# A nanobody against homoserine O-acetyltransferase

The target was homoserine O-acetyltransferase from Lactobacillaceae, an enzyme that acetylates homoserine in methionine biosynthesis.

Target sequence: MGCINILNGFSNNQHPAQDNAINLLVYNLMPNRLETEHQIISVLKRTPHNFNITFCRMASHHFRHADGGIIQKYATLAEIEQNHFDALLVTGAPLDQKKFTEVDYWEEFKKLLIWRKTHVKTSLFNCWSAWAAGSLDQILSGQALSNKICGVYRSNGFTMPHSRYFKIPTKAVSKSARILAEDAQIGATIVFDPRHNSYYLAGHFEYGTRTLAEEYQRDIQRGLNPQVPANYFDNQQRPHNTWQQSATKFYRQWLQQFSTN

Starting nanobody: QVQLQESGGGLVQPGGSLRLSCAASGDFLGIVAAGWYRQAPGHQRELVAVKIQFFPADYTESVKGRFTISRDNARKMVYLQMNSLKPEDTAVYYCNAFPLLRRGGRYVVEEYWGQGTQVTVSS

A model of the two together, with the target as the first chain:
Amino acid sequence: MGCINILNGFSNNQHPAQDNAINLLVYNLMPNRLETEHQIISVLKRTPHNFNITFCRMASHHFRHADGGIIQKYATLAEIEQNHFDALLVTGAPLDQKKFTEVDYWEEFKKLLIWRKTHVKTSLFNCWSAWAAGSLDQILSGQALSNKICGVYRSNGFTMPHSRYFKIPTKAVSKSARILAEDAQIGATIVFDPRHNSYYLAGHFEYGTRTLAEEYQRDIQRGLNPQVPANYFDNQQRPHNTWQQSATKFYRQWLQQFSTN
Amino acid sequence: QVQLQESGGGLVQPGGSLRLSCAASGDFLGIVAAGWYRQAPGHQRELVAVKIQFFPADYTESVKGRFTISRDNARKMVYLQMNSLKPEDTAVYYCNAFPLLRRGGRYVVEEYWGQGTQVTVSS
Repeated sequence: MGCINILNGFSNNQHPAQDNAINLLVYNLMPNRLETEHQIISVLKRTPHNFNITFCRMASHHFRHADGGIIQKYATLAEIEQNHFDALLVTGAPLDQKKFTEVDYWEEFKKLLIWRKTHVKTSLFNCWSAWAAGSLDQILSGQALSNKICGVYRSNGFTMPHSRYFKIPTKAVSKSARILAEDAQIGATIVFDPRHNSYYLAGHFEYGTRTLAEEYQRDIQRGLNPQVPANYFDNQQRPHNTWQQSATKFYRQWLQQFSTN
Repeated sequence: QVQLQESGGGLVQPGGSLRLSCAASGDFLGIVAAGWYRQAPGHQRELVAVKIQFFPADYTESVKGRFTISRDNARKMVYLQMNSLKPEDTAVYYCNAFPLLRRGGRYVVEEYWGQGTQVTVSS
């Protein structure tokens, strides 16, 4: 049913843009670019919509290692700032143990937040980006944690994987915003700001079945003594994806504003 | 240029029902969120019910199971069905909405309020 036209990025499928499709801008700030592209595309395929997807990067980001081709494959805000989009999705980033002002692209992130208020109909911010954007929009604040929230949690009918060194205390959410999901232990997990038509997710609906397992193995190999992801492995230590229905439900509900009927 | 106009308030006996209506007029692309608030004498305005796009509605605890918010997008209406009314529900009820507008080629969300409608539940 839905056609996904990937206009650039590593997953570019050479399909031209389609007139009757959601124009989606994706800021992919995750280190494994192709994996995250596939995760997002997989969730979008479970919605009934057509998409034209543009991937975007922070132009001011300093690459410690080779850029992996992202400079040639992704757009920048300067290149697309005259365009309008139906939706913006900003991924997480491995930045939740840094101060915001220590992030090399922090000034550009602030520019994105201002620009999206007039050029994008609705926005979705994941994990670190939810904390950063929610703080800049002055609708929430985060509490840094010494121990990682890592695992799968259910709150308010949404099951979601998490991997983060912060929480959003429910008391730290502005009365002008709405908490769509929260948990007493891990804080607010889905926040909505009607003033900016923006959703802030503390976790990662887009994660694949093995994503937390791969992060866990990586952290073991690095000698970090990670906690086992909560509510994730079965009795035979196999990963179980219990959030796919919640991810599909959330994305369908979020994007239903673009249904023609 | 969006306007919200409430109707349906009035005087009712305890246990009775009222249906509040909020008509949205003007040129807008859609309603991002809509809600009902109320203000009793000597109290701050409080949220009663909110409907965010296509997510399930949410209610303040004291009205759950008695009040229902709904929307009719074709008629540009927001409703509050109030059942099993109690004297504590006596207040001015305000409609609130966040329409998505297109202004000068840009998207803007602005908050609008109605003027309020009085609901009085006799003691």

The site spanned strands, helices and loops. The nanobody's CDR2 faced target strand residues F158, R178, L180, F192 and Y199 and the helix bearing F250 to Q257, with CDR1 alongside. CDR3 reached target H84, T118 to K121, P194 and R195. Numbering is sequential along each chain, with no antibody scheme applied.

All structures and binding effects described here were computed, and however plausible, none was measured. Each candidate was built on the baseline, the best design up to that point, and compared with it.

## CDR3 and its neighbours

The first candidate combined F54N, L100I and Y107H, and predicted affinity fell. Binder Y107 had lain against target H84, H119, V120 and K121, with a backbone hydrogen bond to T118, whereas the smaller histidine kept only K121. I100 lost leucine's steady contact with K121. In CDR2, N54 shifted from target Q256 and Q257 to Q253 and Q256, and binder F55 lost target W254. The blame could not be assigned to any one change.

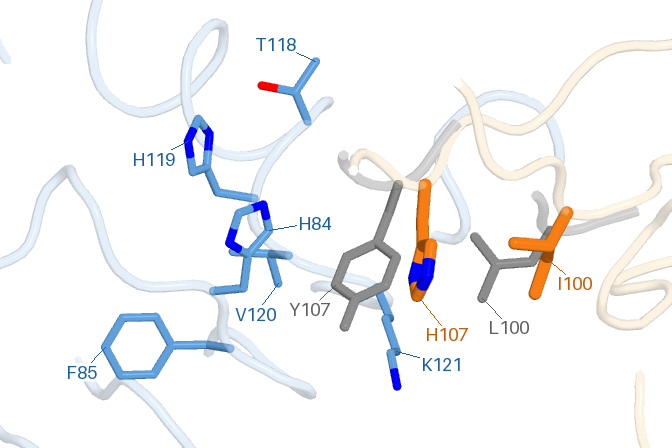
Y107H and L100I near target H84 and T118 to K121, with old side chains gray, new ones orange and target residues blue. Dashes in these pictures mark polar contacts in a single prediction; the text counts only contacts that most of the models share.

With E111L in CDR3, the nanobody was predicted to bind much more tightly. The glutamate had only grazed target R195, and the leucine made no steady contact with the target, so the contacts did not explain the gain. L111 entered the baseline.

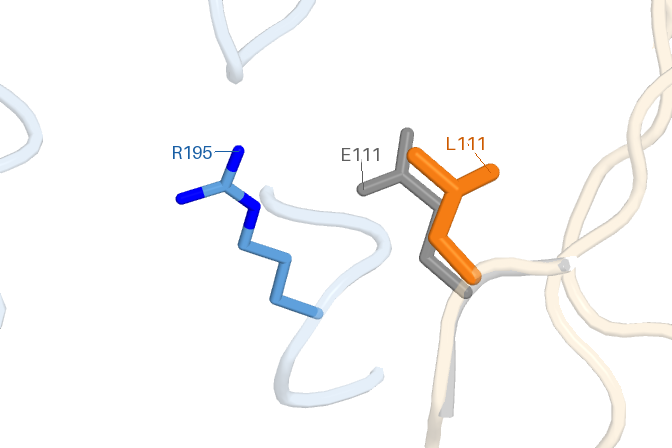
E111L beside target R195.

L100E made the modelled interaction much weaker. The glutamate still rested against target K121 and added a salt bridge to it. However, binder Y107 lost its contact with target H84 and its backbone bond to T118, and binder F54 lost the backbone hydrogen bond it made to target Q253 in the baseline. An exposed salt bridge often earns little because both charges must shed water, and this one apparently came at the cost of the wider fit.

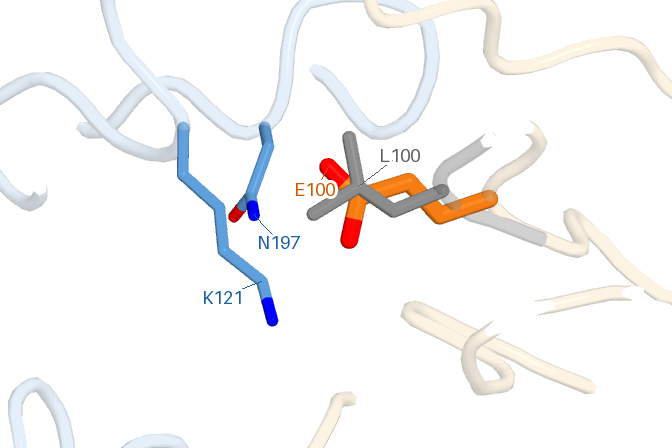
L100E with target K121 and N197.

## The strand surface and the H84 loop

Predicted affinity dropped sharply when A33D, I52R and F98N were made together. In the baseline, binder A33 brushed target P194, I52 leaned on R178 and F192, and F98 covered P194 and R195. The candidate could not be placed reliably on the target, so its contacts were unknown. Putting polar and charged groups where nonpolar ones had been was a plausible cause, though the changes could not be judged separately.

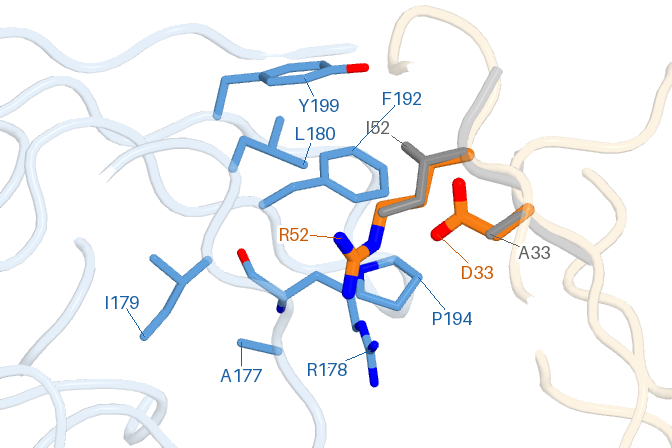
I52R and A33D laid onto the earlier design's pose, near target R178, L180, F192 and P194.

G105D was predicted to strengthen binding. The glycine had made a backbone hydrogen bond to target H84, and the aspartate preserved it. Later models of this design also showed a further hydrogen bond to H84, so a carboxylate beside the histidine may have helped. D105 was carried forward.

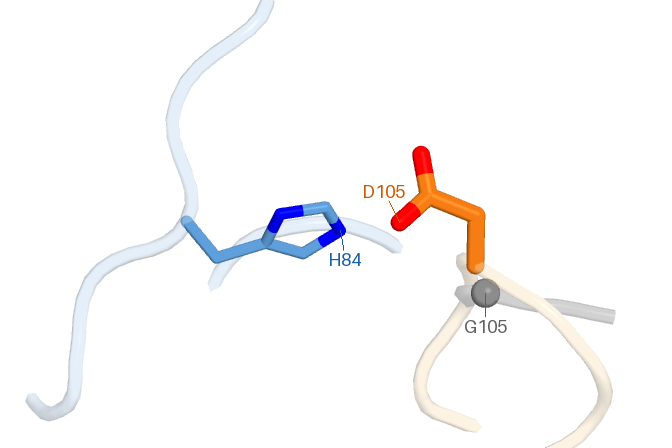
G105D next to target H84.

The next candidate carried A33L, I52V and F98Y, and it was superior by the score. Where alanine had hardly reached target F192 and P194, L33 in CDR1 settled against R178 and P194. V52 retained isoleucine's contacts with R178 and F192 and added L180, while Y98 met P194 and R195 as phenylalanine had. The set seemed to fit the strand surface more closely, including the hydrocarbon stem of R178. No single change could be credited, and all three joined the baseline.

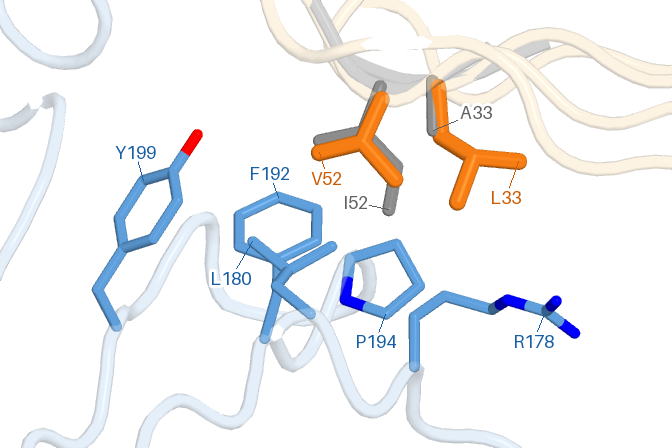
I52V and A33L against target R178, L180, F192 and P194.

## Position 106 and the CDR2 tip

R106Q left predicted affinity about level. Both arginine and glutamine lay against target T118, suggesting that this contact did not need a positive charge. The baseline kept R106.

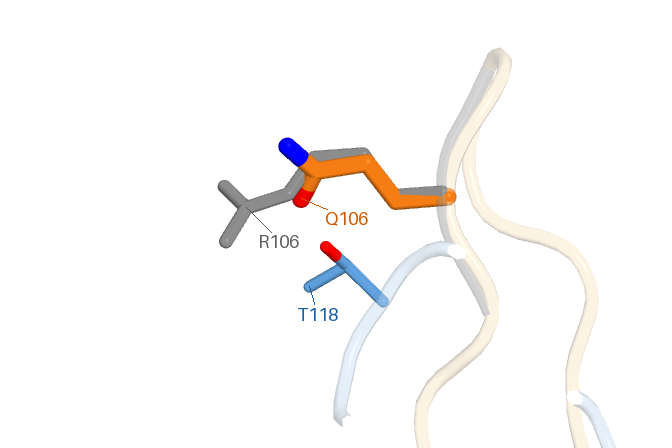
R106Q at target T118.

The F54L candidate was predicted to bind more weakly. Binder F54 had stretched across target Q256 and Q257 while its backbone bonded to Q253. Leucine touched only Q256, and the neighbouring binder Q53 lost its hydrogen bonds to target Y199 and Q257. A flat ring against the glutamines may have held this part of CDR2 in position.

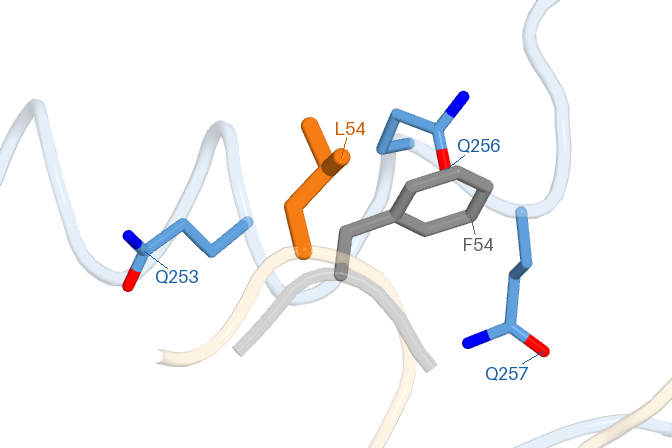
F54L beside target Q253, Q256 and Q257.

F54Y made little difference to the modelled interaction. Tyrosine reproduced the contacts with target Q256 and Q257 and the backbone bond to Q253. This supported the idea that the ring mattered, with no evident benefit from a hydroxyl. F54 stayed.

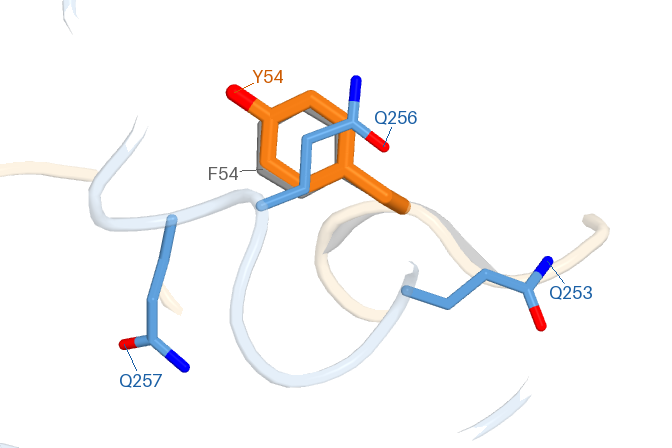
F54Y beside target Q253, Q256 and Q257.

F55N was predicted to weaken binding greatly. Binder F55 had occupied a largely hydrophobic pocket formed by target F158, L180, Y199, F250, Q253 and W254. Asparagine exchanged that packing for hydrogen bonds to Y199 and Q253. Elsewhere, binder V52 lost target L180, F54 lost its bond to Q253, and Y98 lost R195. A small polar group apparently could not replace a buried ring.

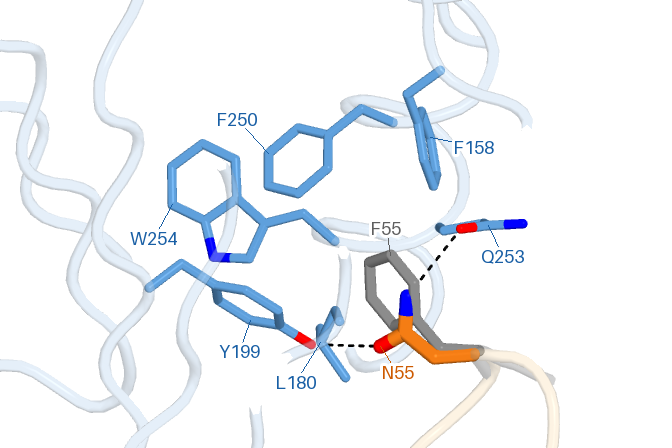
F55N among target F158, L180, Y199, F250, Q253 and W254.

With R106K, predicted binding was essentially unchanged. Lysine touched target T118 just as arginine and glutamine had, so the position seemed tolerant of long polar side chains. R106 again remained.

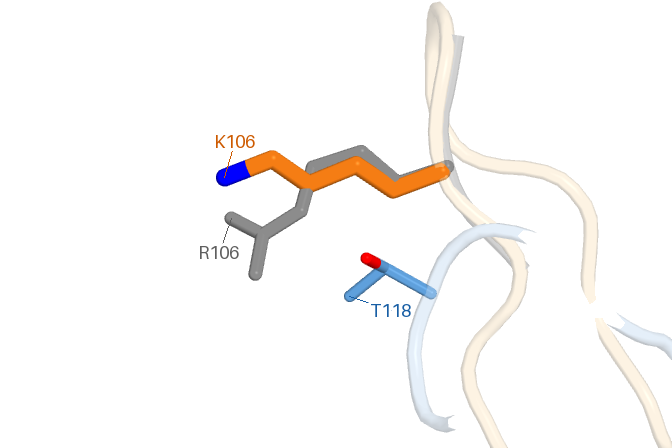
R106K at target T118.

The F55W candidate was about equal to the baseline by the score. Tryptophan kept target F158, L180, Y199 and F250, reached I190 and formed a hydrogen bond to Y199. It gave up Q253 and W254, and binder V52 lost target L180. The pocket appeared to accept a larger aromatic group, with gains offsetting losses, and F55 was retained.

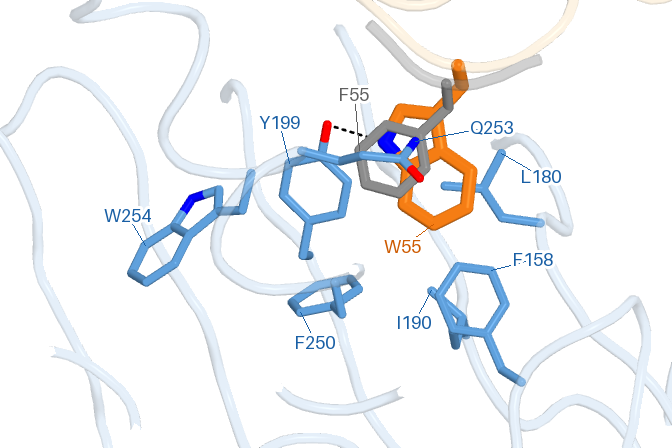
F55W among target F158, L180, I190, Y199, F250, Q253 and W254.

## Around R178, F192 and P194

Predicted affinity fell steeply with L33I. Both isomers contacted target R178 and P194, so the contacts offered no explanation. Isoleucine branches closer to the backbone, and that shape may have fitted less well despite being similarly hydrophobic.

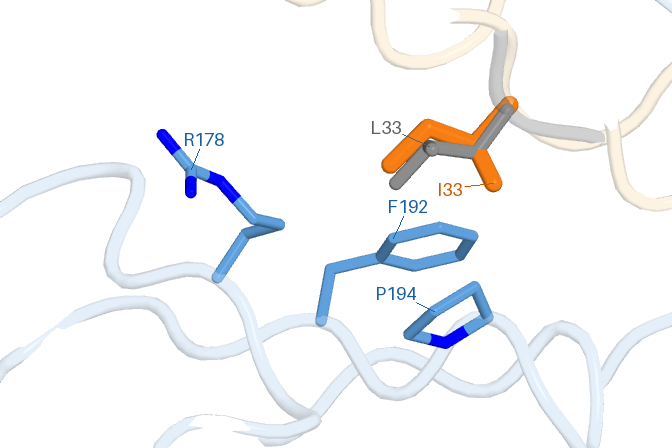
L33I near target R178, F192 and P194.

Combining L33A, V52I and D105G restored three starting residues and gave a much weaker modelled interaction. A33 lost target R178 and only skimmed F192 and P194. I52 no longer met L180, and G105 kept just the backbone bond to H84. The result supported L33, V52 and D105 as a group without ranking them, and it showed that Y98 could not preserve the predicted gain without them.

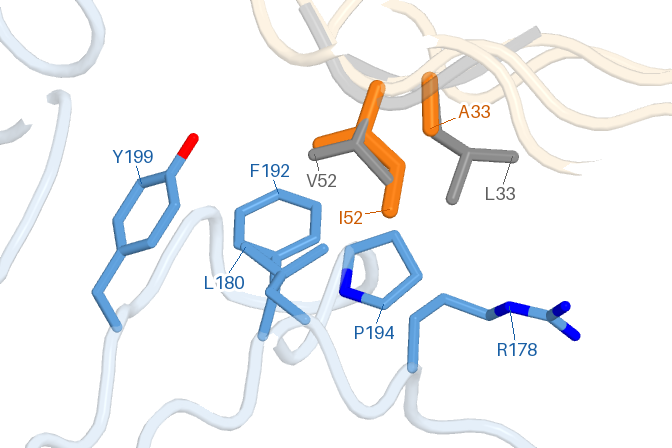
V52I and L33A near target R178, L180, F192 and P194.

Y98R was inferior by the score. The tyrosine had contacted both target P194 and R195, but arginine kept only P194. An aromatic ring can lie against proline and arginine alike, whereas a second positive charge may have been repelled by R195.

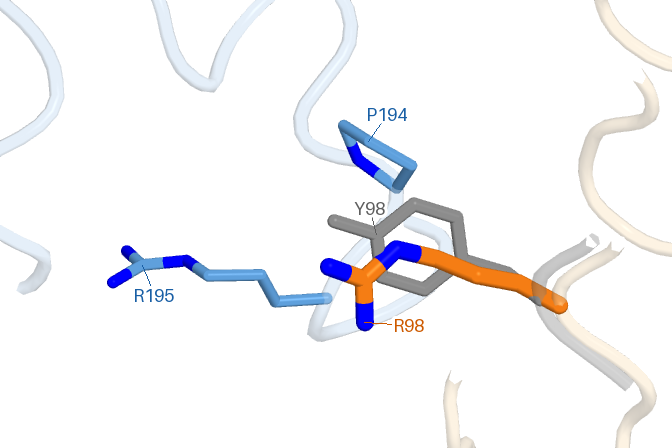
Y98R facing target P194 and R195.

A candidate with L29R, V52G and L100G was predicted to bind far more weakly. Binder L29 had lightly touched target K121, L100 had rested against it, and V52 had met R178, L180 and F192. No trustworthy binding arrangement emerged for the candidate. Lost packing, more flexible loops and a positive charge near K121 were all possible causes that could not be separated.

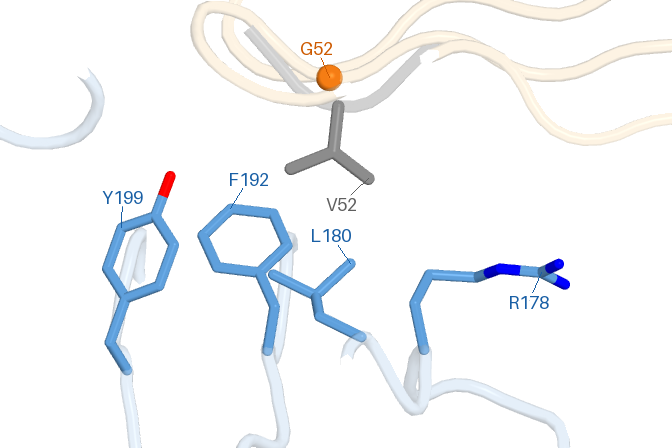
V52G laid onto the earlier design's pose, near target R178, L180, F192 and Y199.

## What the target wants from a binder

The best design overall carried A33L, I52V, F98Y, G105D and E111L. It was predicted to bind much more tightly than the start, and its interface was modelled with confidence.

Final nanobody: QVQLQESGGGLVQPGGSLRLSCAASGDFLGIVLAGWYRQAPGHQRELVAVKVQFFPADYTESVKGRFTISRDNARKMVYLQMNSLKPEDTAVYYCNAYPLLRRGDRYVVELYWGQGTQVTVSS

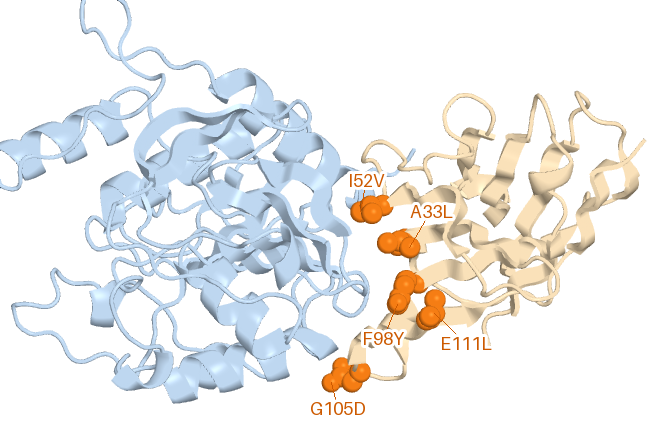
The whole final complex, with the target pale blue, the binder pale orange and side chains that differ from the start as orange spheres.

The predictions favored an aromatic core in CDR2: phenylalanine or tryptophan at binder position 55 in the hydrophobic pocket, and phenylalanine or tyrosine at 54 against the helix glutamines. Beside them, binder Q53 hydrogen-bonded to target N197, Y199 and Q257, and binder D58 formed a salt bridge with target R178, although neither was varied. On the strand surface, the favored combination was leucine at 33 and valine at 52, with an aromatic ring at 98 over target P194 and R195.

In CDR3, the predictions favored leucine at 100 against target K121, aspartate at 105 beside H84, and leucine at 111 for reasons the contacts did not reveal. Binder Y107 spanned target T118 to K121, though it was never changed alone. Position 106 accepted arginine, lysine or glutamine.

The predictions argued against isoleucine at 33, leucine at 54, asparagine at 55, arginine at 98 and glutamate at 100. At this site, a new salt bridge or hydrogen bond did not make up for disturbing close packing.